The target is a winged helix-turn-helix domain-containing protein.

Target sequence: MESQKKEILKSLKDGNKLTQIDAFELFKCWRLAARIKNLRDDGHQIHTEIVTLPNKKRIAYYSLIKEAPHEMASIT

Starting antibody Fv, numbered sequentially along VH and along VL: VH: QVQLVQSGAEVKKPGASVKVSCKASGYTFTDYFMHWVRQAPGQGLEWMGETEFDDGATTYNEKFKGKATMTRDTSTSTAYMELSSLRSEDTAVYYCTISYRDDYPLIYWGQGTLVTVSS VL: DIVMTQTPLSLSVTPGQPASISCRSSQSSVLDLLSELFEWYLQKPGQSPKLLIYKVSNRASGVPDRFSGSGSGTDFTLKISRVEAEDVGVYYCFQASEESLTFGQGTKLEIK

Backbone model:
């Protein structure tokens, strides 16, 4: 069985956009933000989009940013 | 039954390091996190961080970044926490405890390791 | 970080009488995960902490039914219907709903 971090990364690499509810339903992961931090610390480029729902609740969507390594090195 | 057995008490001088071990038995290595919790004398419990045992990924409480280093050895089922640059304020009992997939309750606790830092 | 605030910080109770401990969290995260990741722990004198209540109201294995938990939103309560001598110790509320896990300050229960 793979770690939660690895399961989440695989889903992001498949092009999925994940919320906390998705992470619980798919991976039994109640702490998605902590796993996203792990993945960012590993060097993965993950975008967070904050959406405000009609009921004023804010939710986070996480997605993997695909980037060309040579372009990233030139820009910095 | 799961058991967590920690290394024995340590007395250290300021500026030294200490490495506390926590050996798990009767437990599988998949889908669990080892947590470390500090309790200073007469004080409450304070979460220090967690390590996903399978791949060694660690999340630190920001307060302890740079102070604590958490590792594990899967071949011996042992987690470690090293505290560096010890100060008298680091005197505490340090507990290890396990959760399954970090979202589960902390059911199994080690017996605690007293680290005393005095001149 | 979520701050968990317990009241009272100390209780002195006559055996057989009820006790009640409150825990209030600061602002929760975007989702209502706190009720799924809210727990009570008991640390008896000289012992490691032990899980008492999980998911607000579920008793852990071996916990007597005189212990009950309740609450929602940011306000949670642990009740002991009849305090016994073995209940002495420090009670902690706990949350795991965010990046950092936090305990309340603890409530020391003593027998009068």
């Amino acid at each position: 069985m793979e770690s939660q971090k690895k399961e989440i990364l695989k889903s992001l690499k498949d092009g999925n956009k994940l919320t906390q509810i998705d992470a619980f339903e798919l991976f039994k992961c109640w702490r998605l933000a902590a796993r996203i931090k792990n993945l960012r610390d590993d060097g993965h480029q993950i975008h967070t989009e904050i959406v405000t729902l009609p009921n004023k609740k804010r939710i986070a969507y996480y997605s993997l940013i695909k980037e060309a390594p040579h372009e990233m090195a030139s820009i910095t | 039954q799961v058991q967590l057995v920690q290394s024995g008490a340590e007395v250290k001088k300021p500026g030294a390091s200490v490495k506390v071990s926590c050996k798990a038995s009767g437990y599988t290595f998949t889908d669990y996190f080892m947590h470390w919790v500090r309790q200073a004398p007469g004080q409450g419990l304070e979460w220090m961080g967690e390590t996903e045992f399978d791949d060694g990924a660690t999340t630190y409480n920001e307060k302890f970044k740079g102070k604590a280093t958490m590792t594990r050895d899967t071949s011996t089922s042992t987690a470690y926490m090293e505290l560096s640059s010890l100060r008298s304020e680091d005197t505490a009992v340090y507990y290890c405890t396990i959760s399954y997939r970090d979202d589960y309750p902390l059911i199994y606790w080690g017996q605690g390791t007293l680290v005393t830092v005095s001149s | 970080d979520i701050v968990m605030t317990q009241t009272p910080l100390s209780l002195s109770v006559t055996p057989g009488q009820p006790a009640s401990i409150s825990c209030r969290s600061s602002q929760s995260s975007v989702l209502d995960l706190l009720s799924e990741l809210f727990e009570w722990y008991l640390q008896k004198p000289g012992q490691s902490p032990k899980l008492l209540i999980y998911k607000v109201s579920n008793r852990a294995s071996g916990v007597p039914d005189r212990f009950s938990g309740s609450g929602s939103g940011t306000d949670f309560t642990l009740k002991i219907s009849r305090v016994e001598a073995e209940d002495v110790g420090v009670y902690y509320c706990f949350q795991a709903s965010e990046e950092s896990l936090t305990f309340g300050q603890g409530t020391k229960l003593e027998i009068k």

All structures and changes in binding described here are computer predictions, not laboratory measurements.

The first mutant carries VL L34Y in CDR-L1, where the leucine has no consistent contact with the target. Predicted affinity is essentially unchanged, and the starting design remains the baseline. The tyrosine rests against target Phe24 and Trp30, but VL Leu33 loses target Gln20, which may offset the gain.

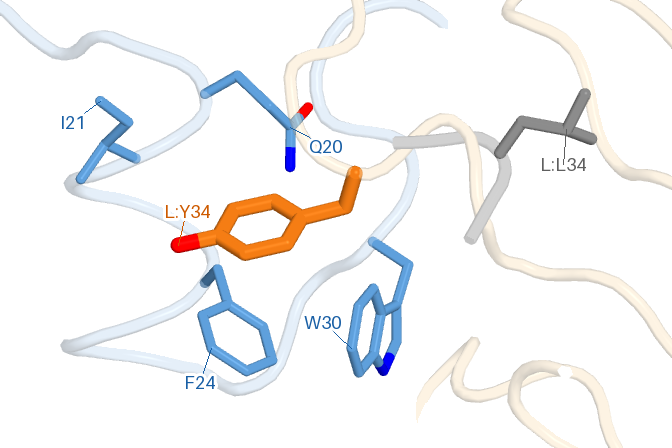
VL L34Y, with the old side chain (gray) overlaid on the pose of the new one (orange) beside target Gln20, Ile21, Phe24 and Trp30 (blue). The close-ups each come from a single predicted structure, whose polar contacts are dashed; the description keeps to bonds found in a majority of the models.

VH F33R replaces a CDR-H1 phenylalanine that lies against target Arg35. The mutant matches the baseline in silico and is not kept. The arginine hydrogen-bonds to target Gln4, a benefit perhaps cancelled by placing a positive charge against target Arg35.

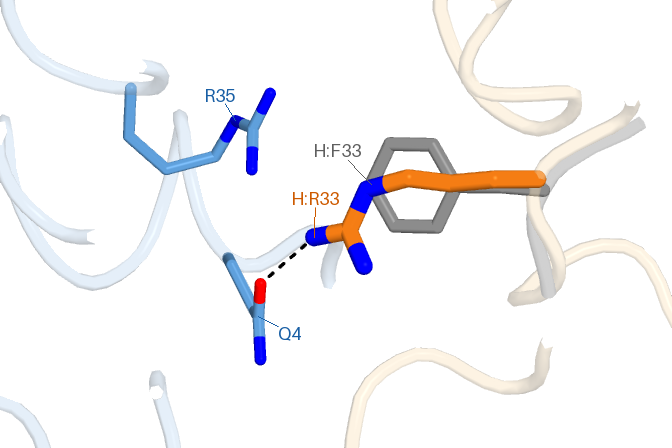
VH F33R beside target Gln4 and Arg35.

The next mutant combines VH D54S, D55R and A57P with VL S100D. VH Asp55 hydrogen-bonds to target Ser3 and forms a salt bridge with target Lys5, which VH Ala57 also contacts; the other two residues only graze the target. Predicted affinity falls. No reliable binding pose emerges, and reversing the charge beside target Lys5 is one plausible contributor.

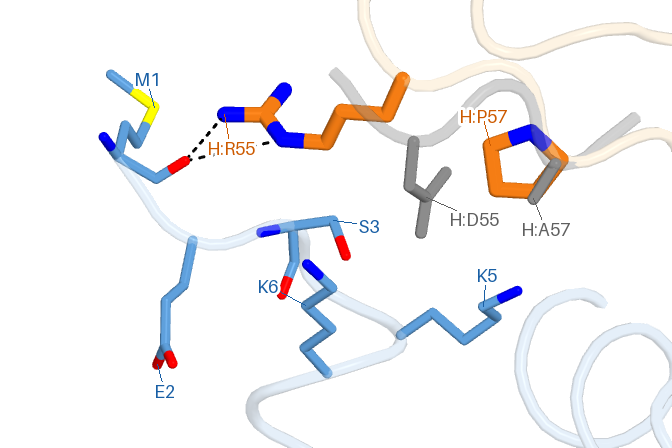
VH D55R and A57P near target Ser3, Lys5 and Lys6.

VL L33W enlarges a CDR-L1 leucine that contacts target Gln20 and Trp30. The modelled interface improves, and this mutant becomes the baseline. The tryptophan keeps those partners, reaches target Ile21 and Phe24, and hydrogen-bonds to the backbone of target Trp30. Its broad ring probably covers this largely hydrophobic patch more fully than leucine can.

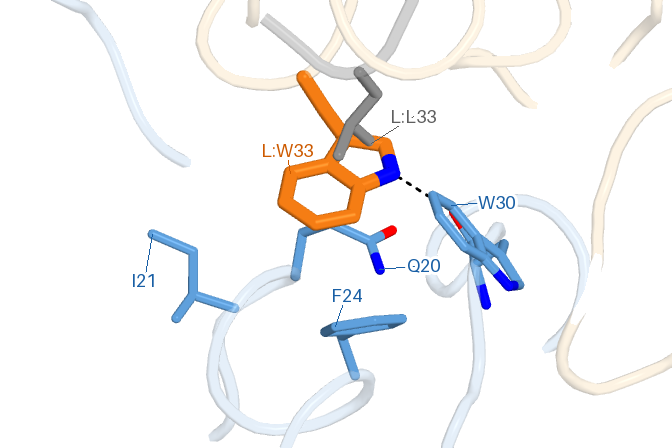
VL L33W among target Gln20, Ile21, Phe24 and Trp30.

VH A57D puts an acid in place of a CDR-H2 alanine that now only brushes target Lys5. The mutant is less likely to bind, by the model, and cannot be placed reliably on the target. Despite the nearby lysine, this already acidic loop may not accommodate another carboxylate.

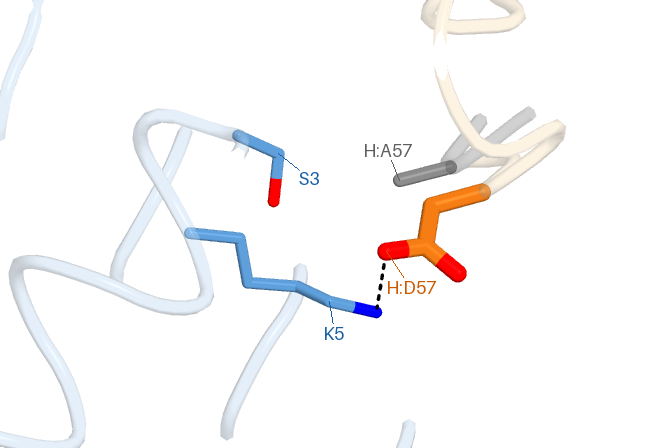
VH A57D near target Ser3 and Lys5.

VH T58S removes a methyl group from a CDR-H2 residue whose backbone hydrogen-bonds to target Asn38. Predicted affinity decreases. The serine hardly reaches that asparagine, and the missing hydrogen bond suggests a small shift of the loop.

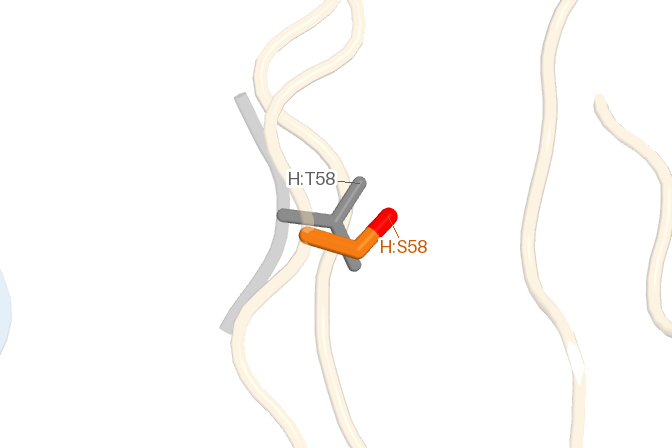
VH T58S, with no target residue close enough to draw.

Another mutant joins VH T58S, T59L and Y100E with VL L34Y. VH Thr58 bonds to target Asn38, while VH Thr59 hydrogen-bonds to target Arg35 and Asn38 and touches Lys37. Neither VH Tyr100 nor VL Leu34 has a stable contact. Predicted affinity rises sharply, and all four mutations enter the baseline. VH Leu59 lies against target Ala34 and Lys37. VL Tyr34 now contacts target Arg31 and Ala33, hydrogen-bonding to Gln20 and the Ala33 backbone. VH Ser58 makes little contact and VH Glu100 nothing lasting, so the leucine and tyrosine are plausible contributors, although this mutant cannot separate their effects.

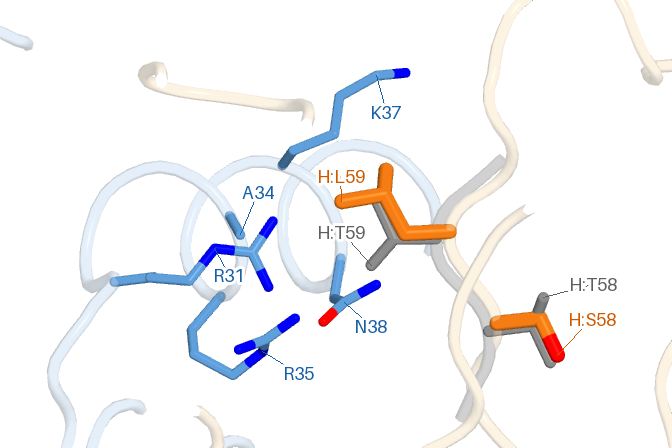
VH T59L and T58S beside target Ala34, Arg35, Lys37 and Asn38.

VL Y34S shrinks the tyrosine that spans target Gln20, Arg31 and Ala33. The modelled interface deteriorates markedly. Serine holds no consistent contact, which suggests that a hydroxyl is of little use here without the ring that carries it to the target.

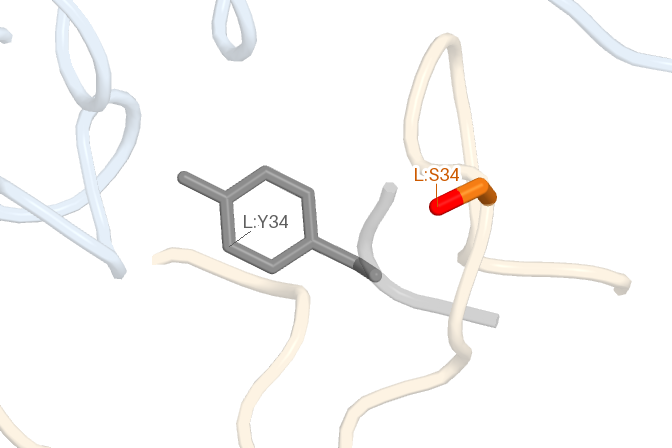
VL Y34S, with the old binder overlaid on the new pose and no target residue close enough to draw.

VL Y34V exchanges the same tyrosine, with its bonds to target Gln20 and Ala33, for a small hydrophobic residue. The mutant underperforms in silico, though less severely than the serine version. Valine still touches target Gln20 but makes no hydrogen bond, so this baseline appears to benefit from both the reach and the polar tip of tyrosine.

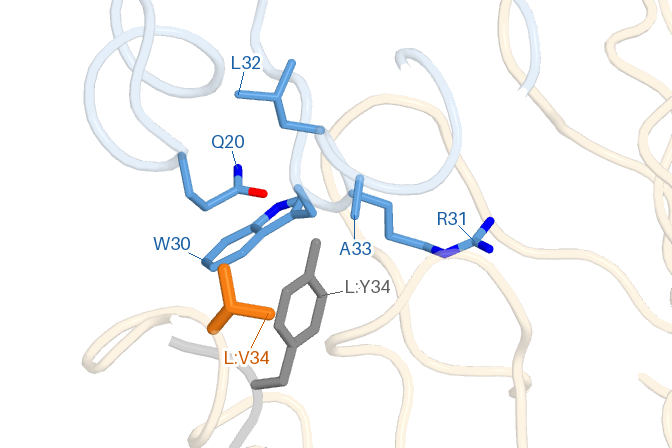
VL Y34V near target Gln20, Trp30, Arg31 and Ala33.

VH D31N, F33G and Y104L are tested together with VL V30I. VH Phe33 contacts target Gln4 and Arg35, VH Tyr104 contacts target Trp30 and Arg31, and the other two sites are peripheral. Predicted affinity falls steeply. VH Leu104 preserves the tyrosine's contacts, VH Asn31 meets target Ser3, and the VL Ile30 backbone bonds to target Arg58. VH Gly33 loses contact, however, and VH Glu52 releases target Ser3 and Gln4. Removal of the phenyl ring is a possible cause, though it is not isolated.

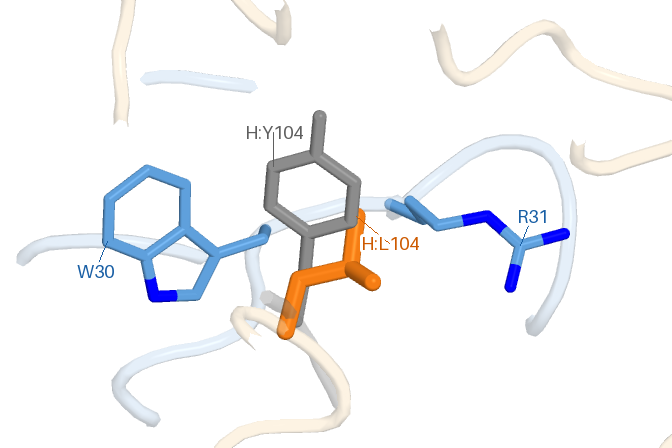
VH Y104L beside target Trp30 and Arg31.

VH D54E lengthens a CDR-H2 aspartate that touches target Ser3 and hydrogen-bonds to its backbone. Predicted affinity increases, and the mutation joins the baseline. Glutamate keeps the contact without the bond, so the benefit may be indirect: VH Asp55 settles against target Lys5, the VH Ser58 backbone bonds to target Asn38, and VH Arg101 meets target Gln4.

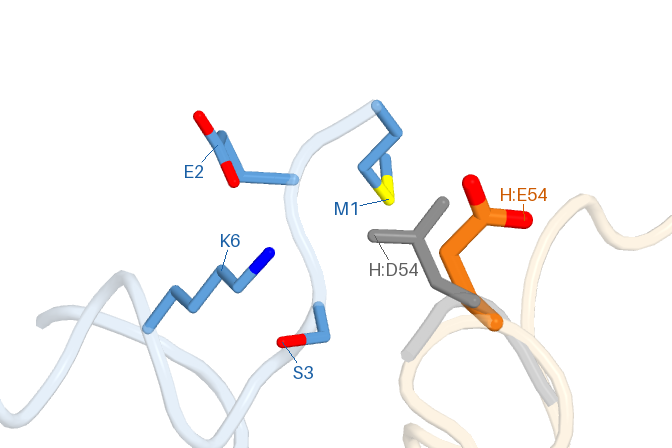
VH D54E near target Met1, Glu2, Ser3 and Lys6.

VH L59P alters the leucine lying against target Ala34 and Lys37. By the model, the mutant is far less likely to bind. Proline only skims target Arg35 and Asn38, while VH Ser58 and Asp55 lose their hydrogen bonds to the target. Its constrained ring probably distorts the end of CDR-H2 as well as giving up the leucine's packing.

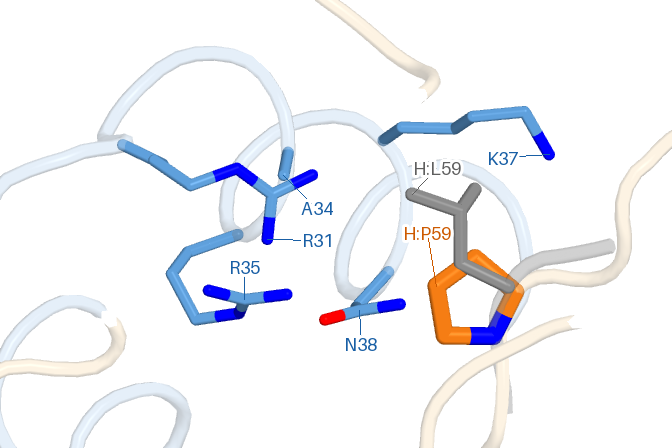
VH L59P beside target Ala34, Arg35, Lys37 and Asn38.

VH E50Q, D55T and D102Y, together with VL E99Y, replace four acidic residues. VH Glu50 forms salt bridges with target Arg31 and Arg35, and VH Asp55 with target Lys5. VH Asp102 contacts target Lys28 and Trp30, and VL Glu99 touches target Lys37. Predicted affinity decreases greatly, and no dependable pose remains. Losing so much negative charge opposite a basic surface is the likely reason, but no single mutation can be blamed.

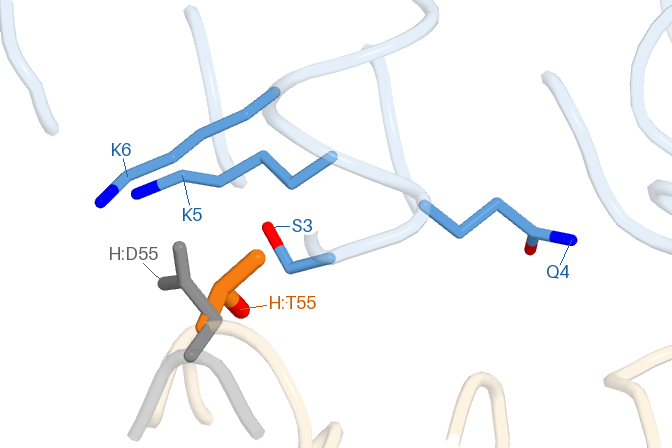
VH D55T, with the mutant overlaid on the baseline pose, near target Ser3, Gln4, Lys5 and Lys6.

VH D102A trims the CDR-H3 aspartate that rests against target Lys28 and bonds through its backbone to target Trp30. The mutant underperforms by a wide margin in silico. Alanine retains the backbone bond but loses the lysine, and some CDR-H2 contacts also disappear. The aspartate may supply favorable charge and help position the binder.

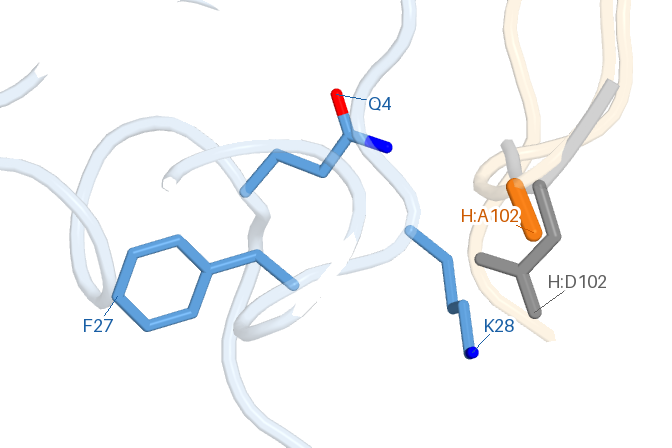
VH D102A near target Gln4, Phe27 and Lys28.

VH T30V and R101Q are combined with VL W33L and E98Y. VH Thr30 grazes target Met1, while VH Arg101 engages target Met1, Glu2 and Gln4 and pairs with Glu7. VL Trp33 covers the patch around target Phe24, and VL Glu98 meets target Ala33 and Ala34. The modelled interface deteriorates substantially. VH Gln101 has no stable contact, VL Leu33 keeps only target Ile21, and the other two new residues scarcely reach the target. Several of these losses probably add together.

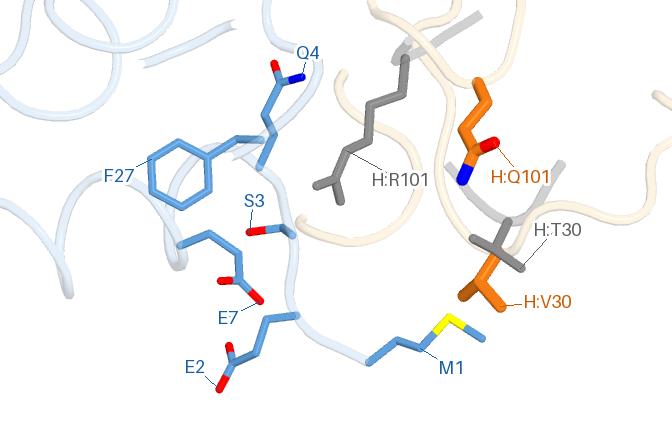
VH R101Q and T30V near target Met1, Glu2, Gln4 and Glu7.

VL S100T adds a methyl group to a CDR-L3 serine in marginal contact with target Arg31. Predicted affinity falls sharply. Threonine makes no lasting contact, and VH Glu52, Asp55 and Ala57 lose interactions with target Lys5 or Asn38. The local contacts do not explain so large an effect.

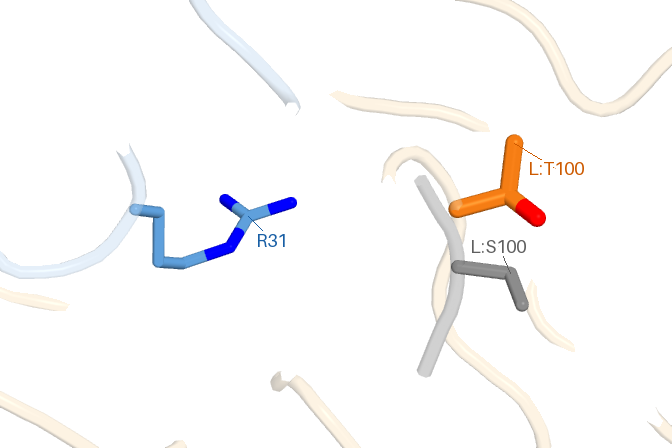
VL S100T beside target Arg31.

VH L59T restores the starting threonine in place of the leucine that contacts target Ala34 and Lys37. The mutant is much less likely to bind, by the model. Threonine regains its hydrogen bond to target Asn38 but lacks the leucine's contacts, and VL Glu99 loses target Lys37. Nonpolar packing thus appears more valuable here than the polar bond.

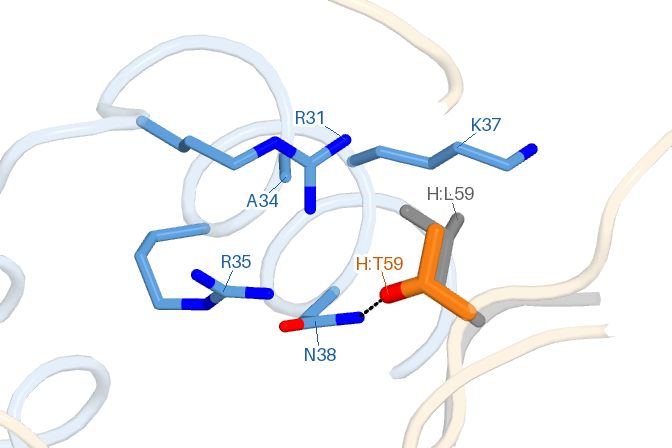
VH L59T beside target Ala34, Arg35, Lys37 and Asn38.

VH E54D and D102Y are paired with VL W33I and E99Y. In the baseline, these sites respectively contact target Ser3, Lys28 and Trp30, the patch around Phe24, and Lys37. Predicted affinity decreases steeply. Both tyrosines keep their predecessors' partners, but VH Asp54 only brushes target Met1 and VL Ile33 retains only target Ile21. Reduced coverage of the patch and the loss of two negative charges may both contribute.

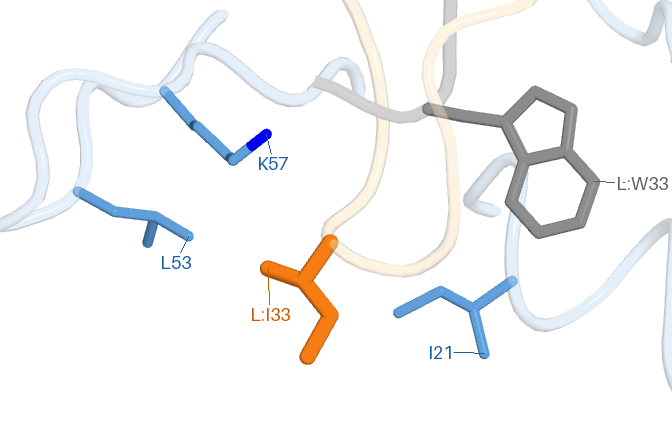
VL W33I, with the old binder overlaid on the new pose, near target Ile21, Leu53 and Lys57.

The best design carries VH D54E, T58S, T59L and Y100E with VL L33W and L34Y. Its interface is modelled with confidence, and it far outperforms the starting Fv in silico.

Its sequence is: VH: QVQLVQSGAEVKKPGASVKVSCKASGYTFTDYFMHWVRQAPGQGLEWMGETEFEDGASLYNEKFKGKATMTRDTSTSTAYMELSSLRSEDTAVYYCTISERDDYPLIYWGQGTLVTVSS VL: DIVMTQTPLSLSVTPGQPASISCRSSQSSVLDWYSELFEWYLQKPGQSPKLLIYKVSNRASGVPDRFSGSGSGTDFTLKISRVEAEDVGVYYCFQASEESLTFGQGTKLEIK

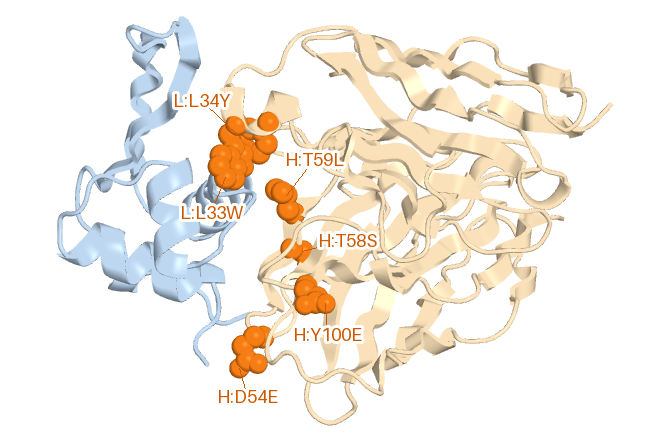
The final complex, with the target in pale blue, the binder in pale orange and side chains that differ from the start as orange spheres.

Against this target, the predictions favor large aromatic residues in CDR-L1: tryptophan at VL 33 to cover target Gln20, Ile21, Phe24 and Trp30, and tyrosine at VL 34 to reach target Gln20 and the backbone of Leu32 and Ala33. At VH 59 they favor leucine against target Ala34 and Lys37. Context matters, since VL L34Y is neutral in the starting design, yet replacing that tyrosine later lowers predicted affinity.

Around these contacts, the predictions favor complementary charge. VH Glu50 faces target Arg31 and Arg35, VH Asp55 faces target Lys5, VH Asp102 faces target Lys28, and VH Arg101 pairs with target Glu7, although only VH Asp102 is tested alone. Glutamate is preferred to aspartate at VH 54, and a large side chain at VH 33 appears worth keeping against target Arg35. The predictions disfavor shrinking the CDR-L1 aromatics, stripping away the acidic contacts, placing aspartate at VH 57, and using proline or threonine at VH 59. Even conservative changes at the edge of the interface, such as VL S100T or VH T58S on its own, can weaken modelled binding.